Designing an antibody against a Bacteroidota sorting domain protein

The target was a secretion system C-terminal sorting domain-containing protein from Bacteroidota.

Target sequence: MDKHLTVYPISTGDQLNVFATEELSCIRVMDMGGNVLTTTDNLHGKHDTMDIGSLPSATYIVEVTFQDKRTCRSVFVKM

Starting heavy and light variable domains, each numbered sequentially: VH: DVQLQESGPSLVKPSQTLSLTCSVTGDSITSKGWSWIRKFPGNRLEYMGFVNKTDLELYNPSLKSRISITRDTSKNQYYLDLNSVTTEDTATYYCANVHGAYWGQGTLVTVSA VL: DIVLTQSPATLSVTPGNSVSLSCRASQSINRALHWYQQKSHESPRLLIKYTNTLESGIPSRFSGSGSGTDFTLSINSVETEDFGMYFCQQVLYLPFTFGGGTKLEIK

All structures and binding effects described here came from prediction, with none measured in a laboratory.

The first round changed heavy Asn52 to Gln, Leu56 to Val and His99 to Leu, and predicted affinity fell far below the reference, initially the starting design. Heavy Asn52 had hydrogen bonded to the backbone of target Met32, Leu56 had rested against target Ile61, and His99 had hydrogen bonded to target Asp31. The variant could not be placed reliably. Lengthening one polar side chain and removing another may have spoiled both bonds.

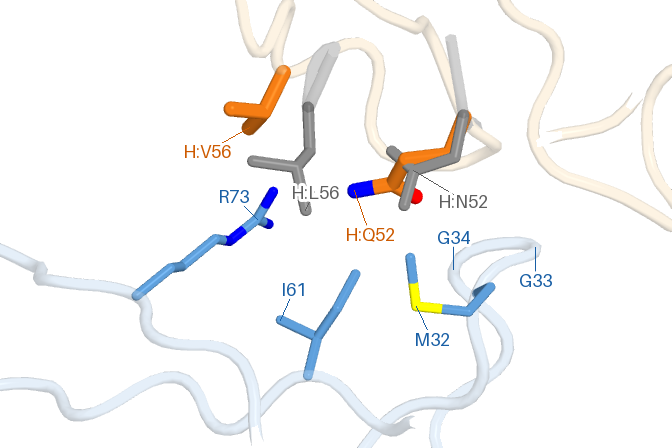
Heavy Asn52 to Gln and Leu56 to Val near target Met32, Gly33 and Ile61, with old side chains gray, new ones orange and target residues blue. The close-ups each come from a single predicted structure, whose polar contacts are dashed; only those that persist from model to model count as bonds in the text.

In the next round, light Asn30 to Tyr, Thr51 to Ala and Val91 to Gly were predicted to help binding. Light Tyr30 gave up hydrogen bonds to target Ser57 and Met79 but still lay against both. Light Gly91 formed a backbone hydrogen bond with target Thr59, which valine had only grazed, perhaps because losing the side chain let the backbones approach. Light position 51 had no lasting contact either way. This variant became the reference.

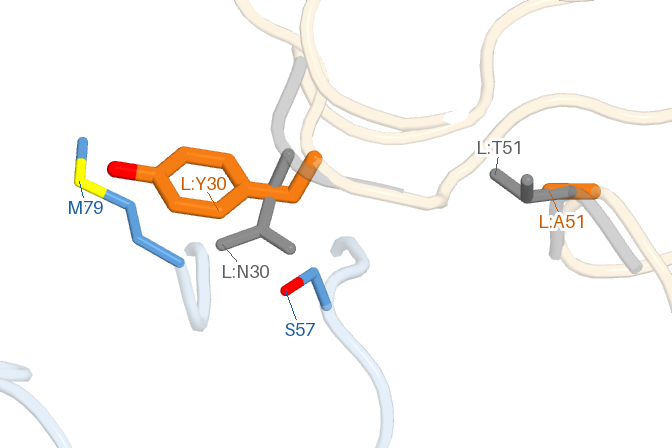
Light Asn30 to Tyr and Thr51 to Ala, with target Ser57 and Met79.

Heavy Leu56 to Pro, with light Tyr30 to Leu and Leu94 to Gly, looked like a large downgrade in the model. Heavy Leu56 had covered target Ile61 and Arg73, light Tyr30 had met target Ser57 and Met79, and light Leu94 had made only marginal contact. No dependable complex emerged. Proline restricts a backbone and glycine loosens it, so either loop may have lost its shape.

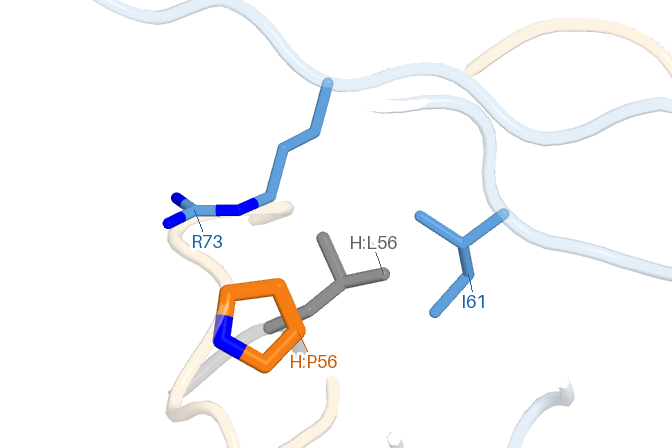
Heavy Leu56 to Pro beside target Ile61 and Arg73.

Following heavy Val98 to Leu, with light Tyr30 to Ile and Tyr50 to Leu, the antibody was expected to bind about as tightly as the reference, which was retained. Heavy Leu98 still touched target Met32, and light Ile30 still touched target Ser57 and Met79, suggesting that both sites accepted other hydrophobic shapes. Light Leu50 lost target Pro56, and heavy His99 lost its bond to target Asp31, though new packing elsewhere may have compensated.

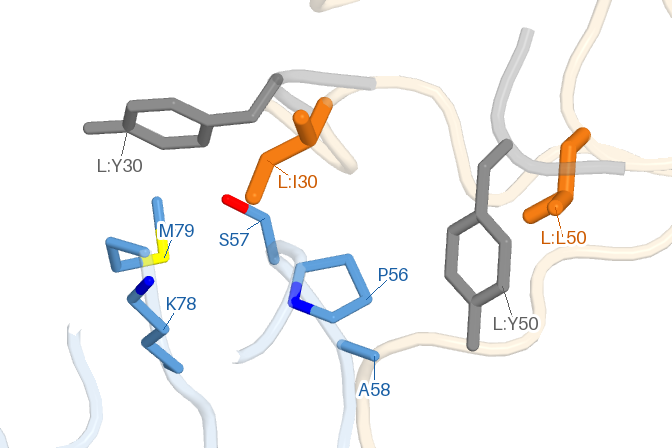
Light Tyr30 to Ile and Tyr50 to Leu near target Pro56, Ser57 and Met79.

With heavy Lys32 to Thr and light Tyr93 to Glu and Leu94 to Tyr, predicted affinity decreased. Light Glu93 lost the tyrosine's contacts with target Val77 and Met79, a greasy surface poorly suited to a charge. Light Tyr94 reached target Val75, while heavy position 32 remained peripheral. The antibody also shifted, breaking the hydrogen bonds from heavy Asn52 to target Met32 and from heavy Thr54 to target Arg73, which plausibly outweighed the added packing.

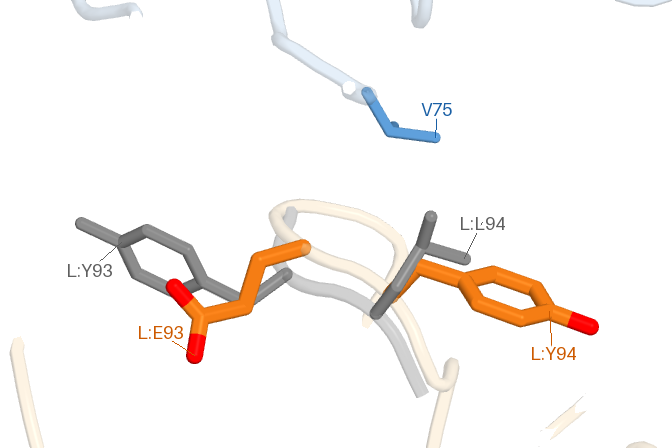
Light Tyr93 to Glu and Leu94 to Tyr near target Val75, with the old binder overlaid on the new pose.

Heavy Lys53 to Leu and Thr54 to Met, together with light Phe96 to Trp, were predicted to hinder binding severely. Heavy Lys53 had run along the target loop from Gly33 to Asn35, hydrogen bonding at both ends. Heavy Thr54 had bonded to target Arg73, and light Phe96 had touched target Met32 and Thr59. The variant's position was uncertain. Leucine cannot make side-chain hydrogen bonds, and the other two replacements may have crowded the interface.

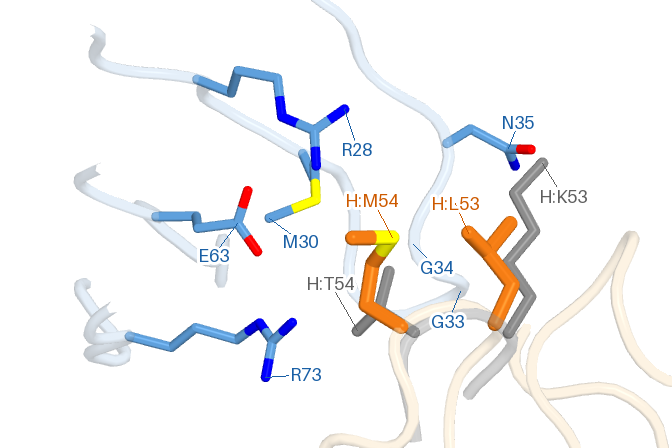
Heavy Lys53 to Leu and Thr54 to Met near target Met30, Gly33, Asn35 and Arg73.

The combination of heavy Thr54 to Val, heavy Leu58 to Glu and light Tyr93 to Gln was a computed upgrade. Valine resembles threonine with a methyl in place of the hydroxyl. Heavy Val54 kept the backbone bond to target Arg73 and traded the side-chain bond for packing against target Met30 and Arg73. Heavy Glu58 still met target Val75. Light Gln93 largely withdrew from the surface, while light Leu92 gained a backbone-to-backbone bond with target Thr59. All three edits entered the reference, their separate contributions unknown.

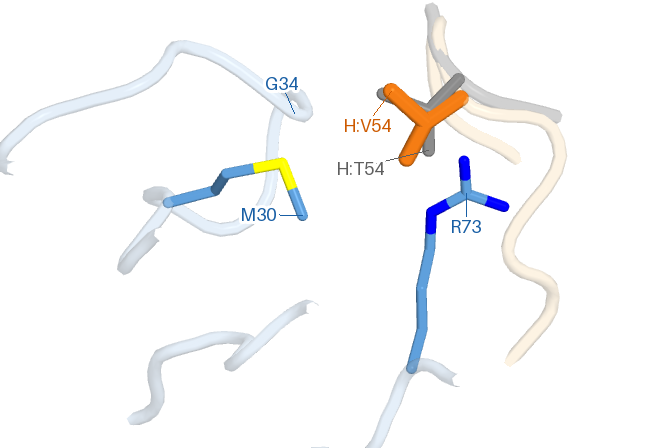
Heavy Thr54 to Val with target Met30, Gly34 and Arg73.

After heavy Asn52 to Val, with light Tyr30 to Met and Leu94 to Arg, the antibody was expected to bind much less tightly. Heavy Val52 touched target Met32 and Ile61 but could not reproduce asparagine's hydrogen bond. Light Met30 kept only target Met79, and light Arg94 reached target Val75. The antibody moved, and heavy Lys53 lost its bonds to target Gly33 and Asn35, suggesting that heavy Asn52 had helped align the loop.

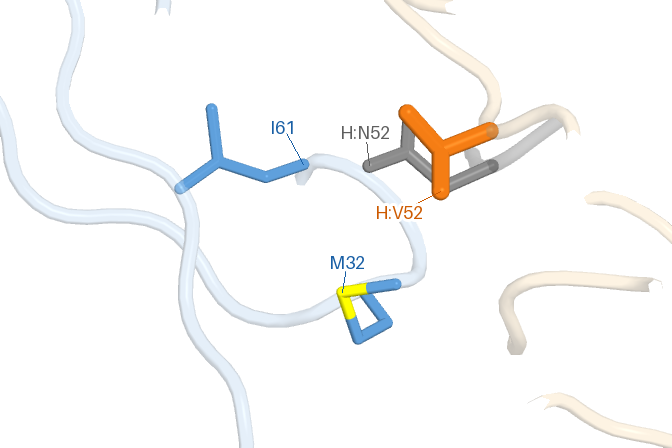
Heavy Asn52 to Val near target Met32 and Ile61, with the old binder overlaid on the new pose.

A variant carrying heavy Gly33 to Pro, heavy Leu56 to Arg and light Gly91 to Asp had sharply lower predicted affinity. Both glycines had skimmed the target, the heavy one at target Gly33 and the light one at target Ala58 and Thr59, and heavy Leu56 had contacted target Ile61. The model found no convincing arrangement. The glycine sites may have lacked room, and heavy Arg56 could have brought positive charge close to target Arg73.

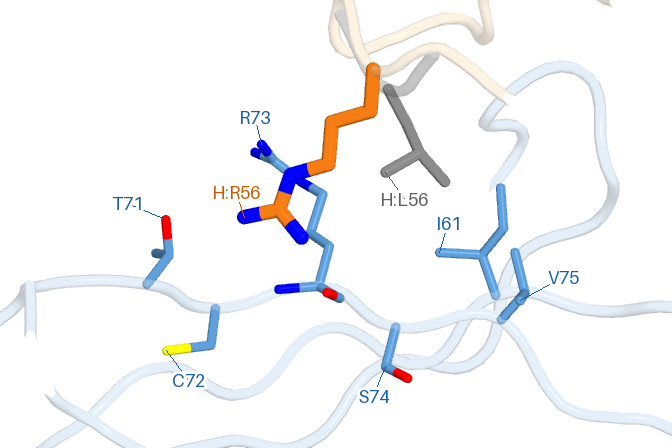
Heavy Leu56 to Arg near target Ile61 and Arg73, with the variant overlaid on the earlier pose.

Heavy Leu56 to His and light Phe96 to Pro helped modelled binding. Heavy His56 kept target Ile61 and added target Arg73, whose flat guanidinium group can pack well against a ring. Light Pro96 gave up the phenylalanine's contacts with target Met32 and Thr59, but light Leu94 settled against Thr59 and heavy Asn52 reached target Gly34. Either edit could have driven the gain, and both were carried into the reference.

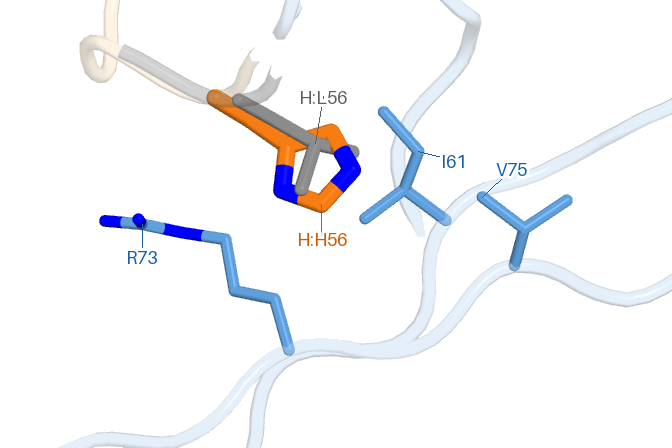
Heavy Leu56 to His with target Ile61, Arg73 and Val75.

In silico, heavy Lys53 to Arg with light Leu92 to Arg and Leu94 to Gln was a major downgrade. Heavy Lys53 had held the target's Gly33 loop. Light Leu92 had packed against target Ser57 and Val77 while its backbone bonded to target Thr59, and light Leu94 had covered target Thr59 and Val75. No binding mode could be trusted. Putting polar groups on the two valines was one plausible cost.

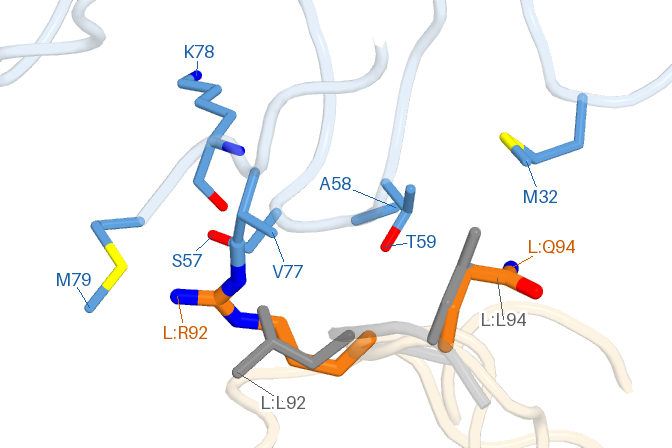
Light Leu92 to Arg and Leu94 to Gln near target Ser57, Thr59 and Val77.

Following heavy Gly33 to His, with light Tyr50 to Leu and Leu92 to Asp, binding was expected to be far weaker. The variant had no well-defined placement. Light Tyr50 had touched target Pro56, but leucine there had already appeared in a neutral round. Suspicion therefore fell more on the bulk added at heavy position 33, close to target Gly33, and the charge replacing light Leu92 beside target Val77.

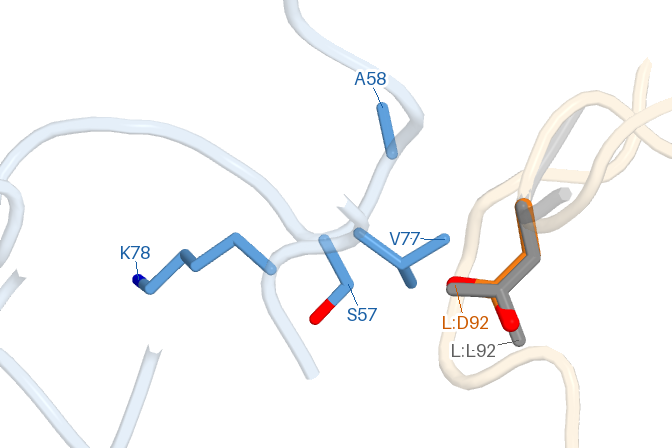
Light Leu92 to Asp near target Ser57 and Val77, with the variant overlaid on the earlier pose.

With heavy Ser31 to Asn and Ala101 to Glu, predicted affinity roughly matched the reference, which stayed in place. Heavy position 31 lost a faint contact with target Asn35, and position 101 had no sustained contact before or after. Light Gly91 regained its backbone bond with target Thr59 without an evident benefit. Both edited sites seemed to lie outside the working interface.

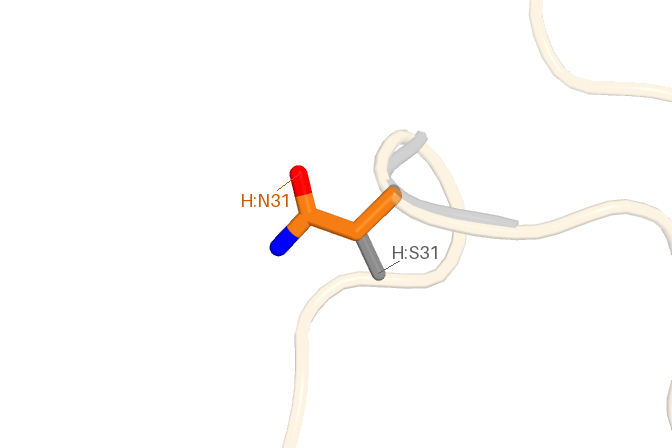
Heavy Ser31 to Asn, with no target residue near enough to show.

Heavy Lys53 to Pro and light Leu94 to Tyr were predicted to impair binding greatly. Heavy Pro53 only brushed target Gly33 and Gly34, and the bonds to target Gly33 and Asn35 disappeared, consistent with proline having neither a backbone NH nor a polar side chain. Light Tyr94 left target Thr59 and Val75 for Met32. A new backbone bond between heavy Gly33 and target Gly33 apparently did not make up the loss.

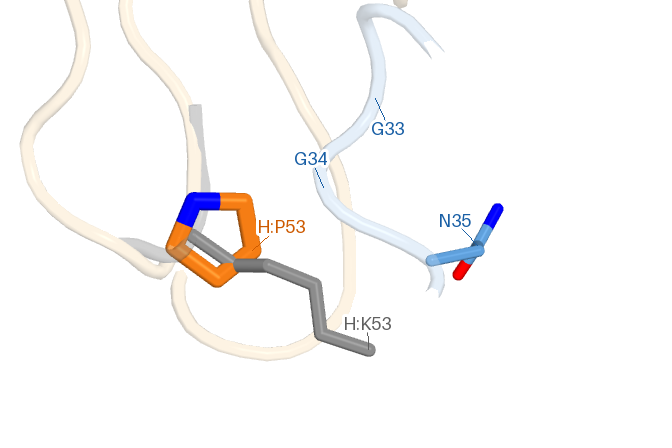
Heavy Lys53 to Pro beside target Gly33, Gly34 and Asn35.

Heavy Val54 to Ile and Glu58 to Leu, with light Tyr30 to Asn, came out as a computed downgrade. Heavy Ile54 still packed against target Met30 and Arg73 but lost the backbone bond, and heavy His56 also lost Arg73, suggesting that the extra carbon disturbed the fit. Heavy Leu58 scarcely reached target Val75. Light Asn30 recovered its hydrogen bonds to target Ser57 and Met79 but no longer packed against Met79.

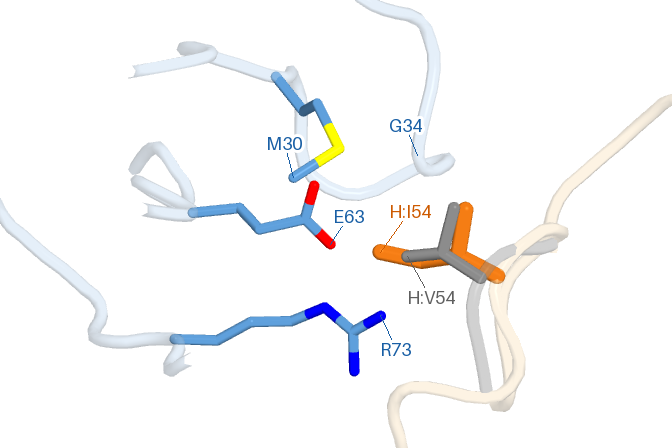
Heavy Val54 to Ile with target Met30, Gly34 and Arg73.

After heavy Gly33 to Asp and Lys53 to Tyr, with light Leu92 to Tyr, the antibody was expected to bind far less tightly. The model could not settle on a complex. Both heavy residues had faced target Gly33, and light Leu92 had lain against target Ser57 and Val77. Larger side chains may have obstructed the close backbone approach on both sides of the interface.

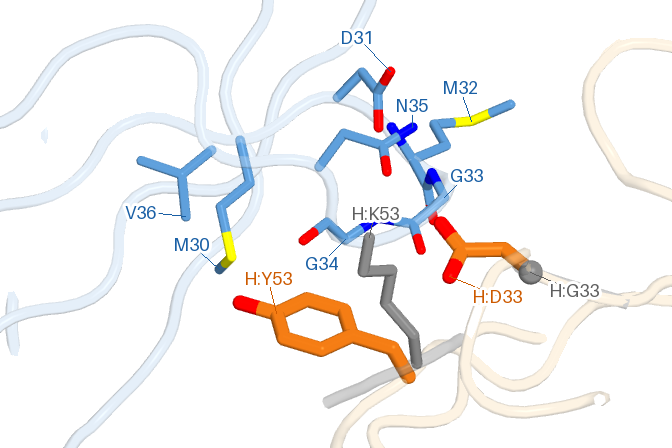
Heavy Lys53 to Tyr and Gly33 to Asp near the target stretch from Met30 to Val36, with the variant overlaid on the earlier pose.

The variant with heavy Val54 to Gly, Glu58 to Trp and Val98 to His showed a steep drop in predicted affinity and no reliable placement. Heavy Val54 had contacted target Met30 and Arg73, heavy Glu58 target Val75, and heavy Val98 target Met32 and Gly33. Glycine removed one packing side chain, while the two rings may have been too bulky for their sites.

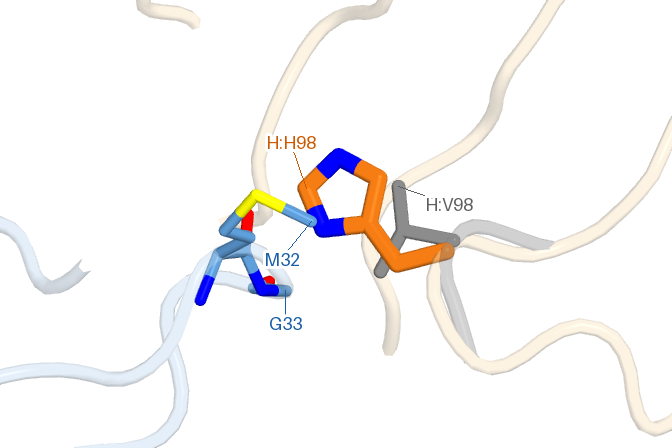
Heavy Val98 to His near target Met32 and Gly33, with the variant overlaid on the earlier pose.

The best design was the reference established in the tenth round. It carried heavy Val54, His56 and Glu58 with light Tyr30, Ala51, Gly91, Gln93 and Pro96, and was predicted to bind far better than the starting antibody, through a confidently modelled interface.

Final sequences: VH: DVQLQESGPSLVKPSQTLSLTCSVTGDSITSKGWSWIRKFPGNRLEYMGFVNKVDHEEYNPSLKSRISITRDTSKNQYYLDLNSVTTEDTATYYCANVHGAYWGQGTLVTVSA VL: DIVLTQSPATLSVTPGNSVSLSCRASQSIYRALHWYQQKSHESPRLLIKYANTLESGIPSRFSGSGSGTDFTLSINSVETEDFGMYFCQQGLQLPPTFGGGTKLEIK

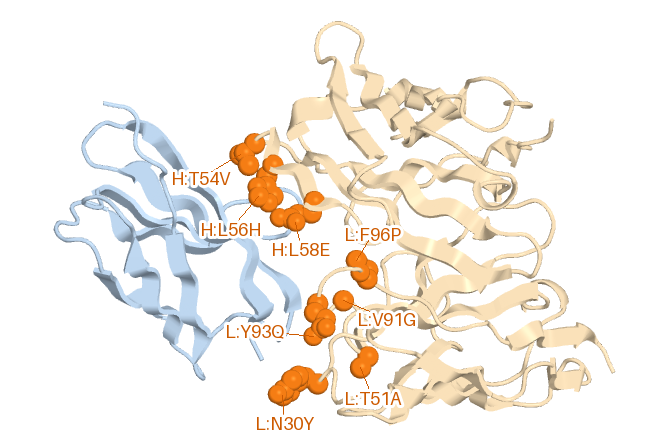
The final complex, with the target pale blue, the antibody pale orange and side chains differing from the start as orange spheres.

Because edits came in groups, the lessons rested on recurring patterns. Against the target loop from Asp31 to Asn35, the predictions favored hydrogen bonding by heavy Asn52, Lys53 and His99, with glycine at heavy 33 and hydrophobic heavy Phe50 and Val98 against target Met32. Around target Met30, Ile61 and Arg73, they favored compact valine at heavy 54 and a histidine ring at heavy 56, with heavy Glu58 reaching target Val75.

On the light chain, they favored leucines at 92 and 94 over target Val77 and Val75, glycine at 91, backbone bonding to target Thr59, and a packing side chain such as tyrosine at 30 against target Ser57 and Met79. The changes to avoid were replacements of heavy Gly33, Asn52 or Lys53, charge or extra bulk at light 92, and a size change at heavy 54, each of which appeared only in variants predicted to bind more weakly.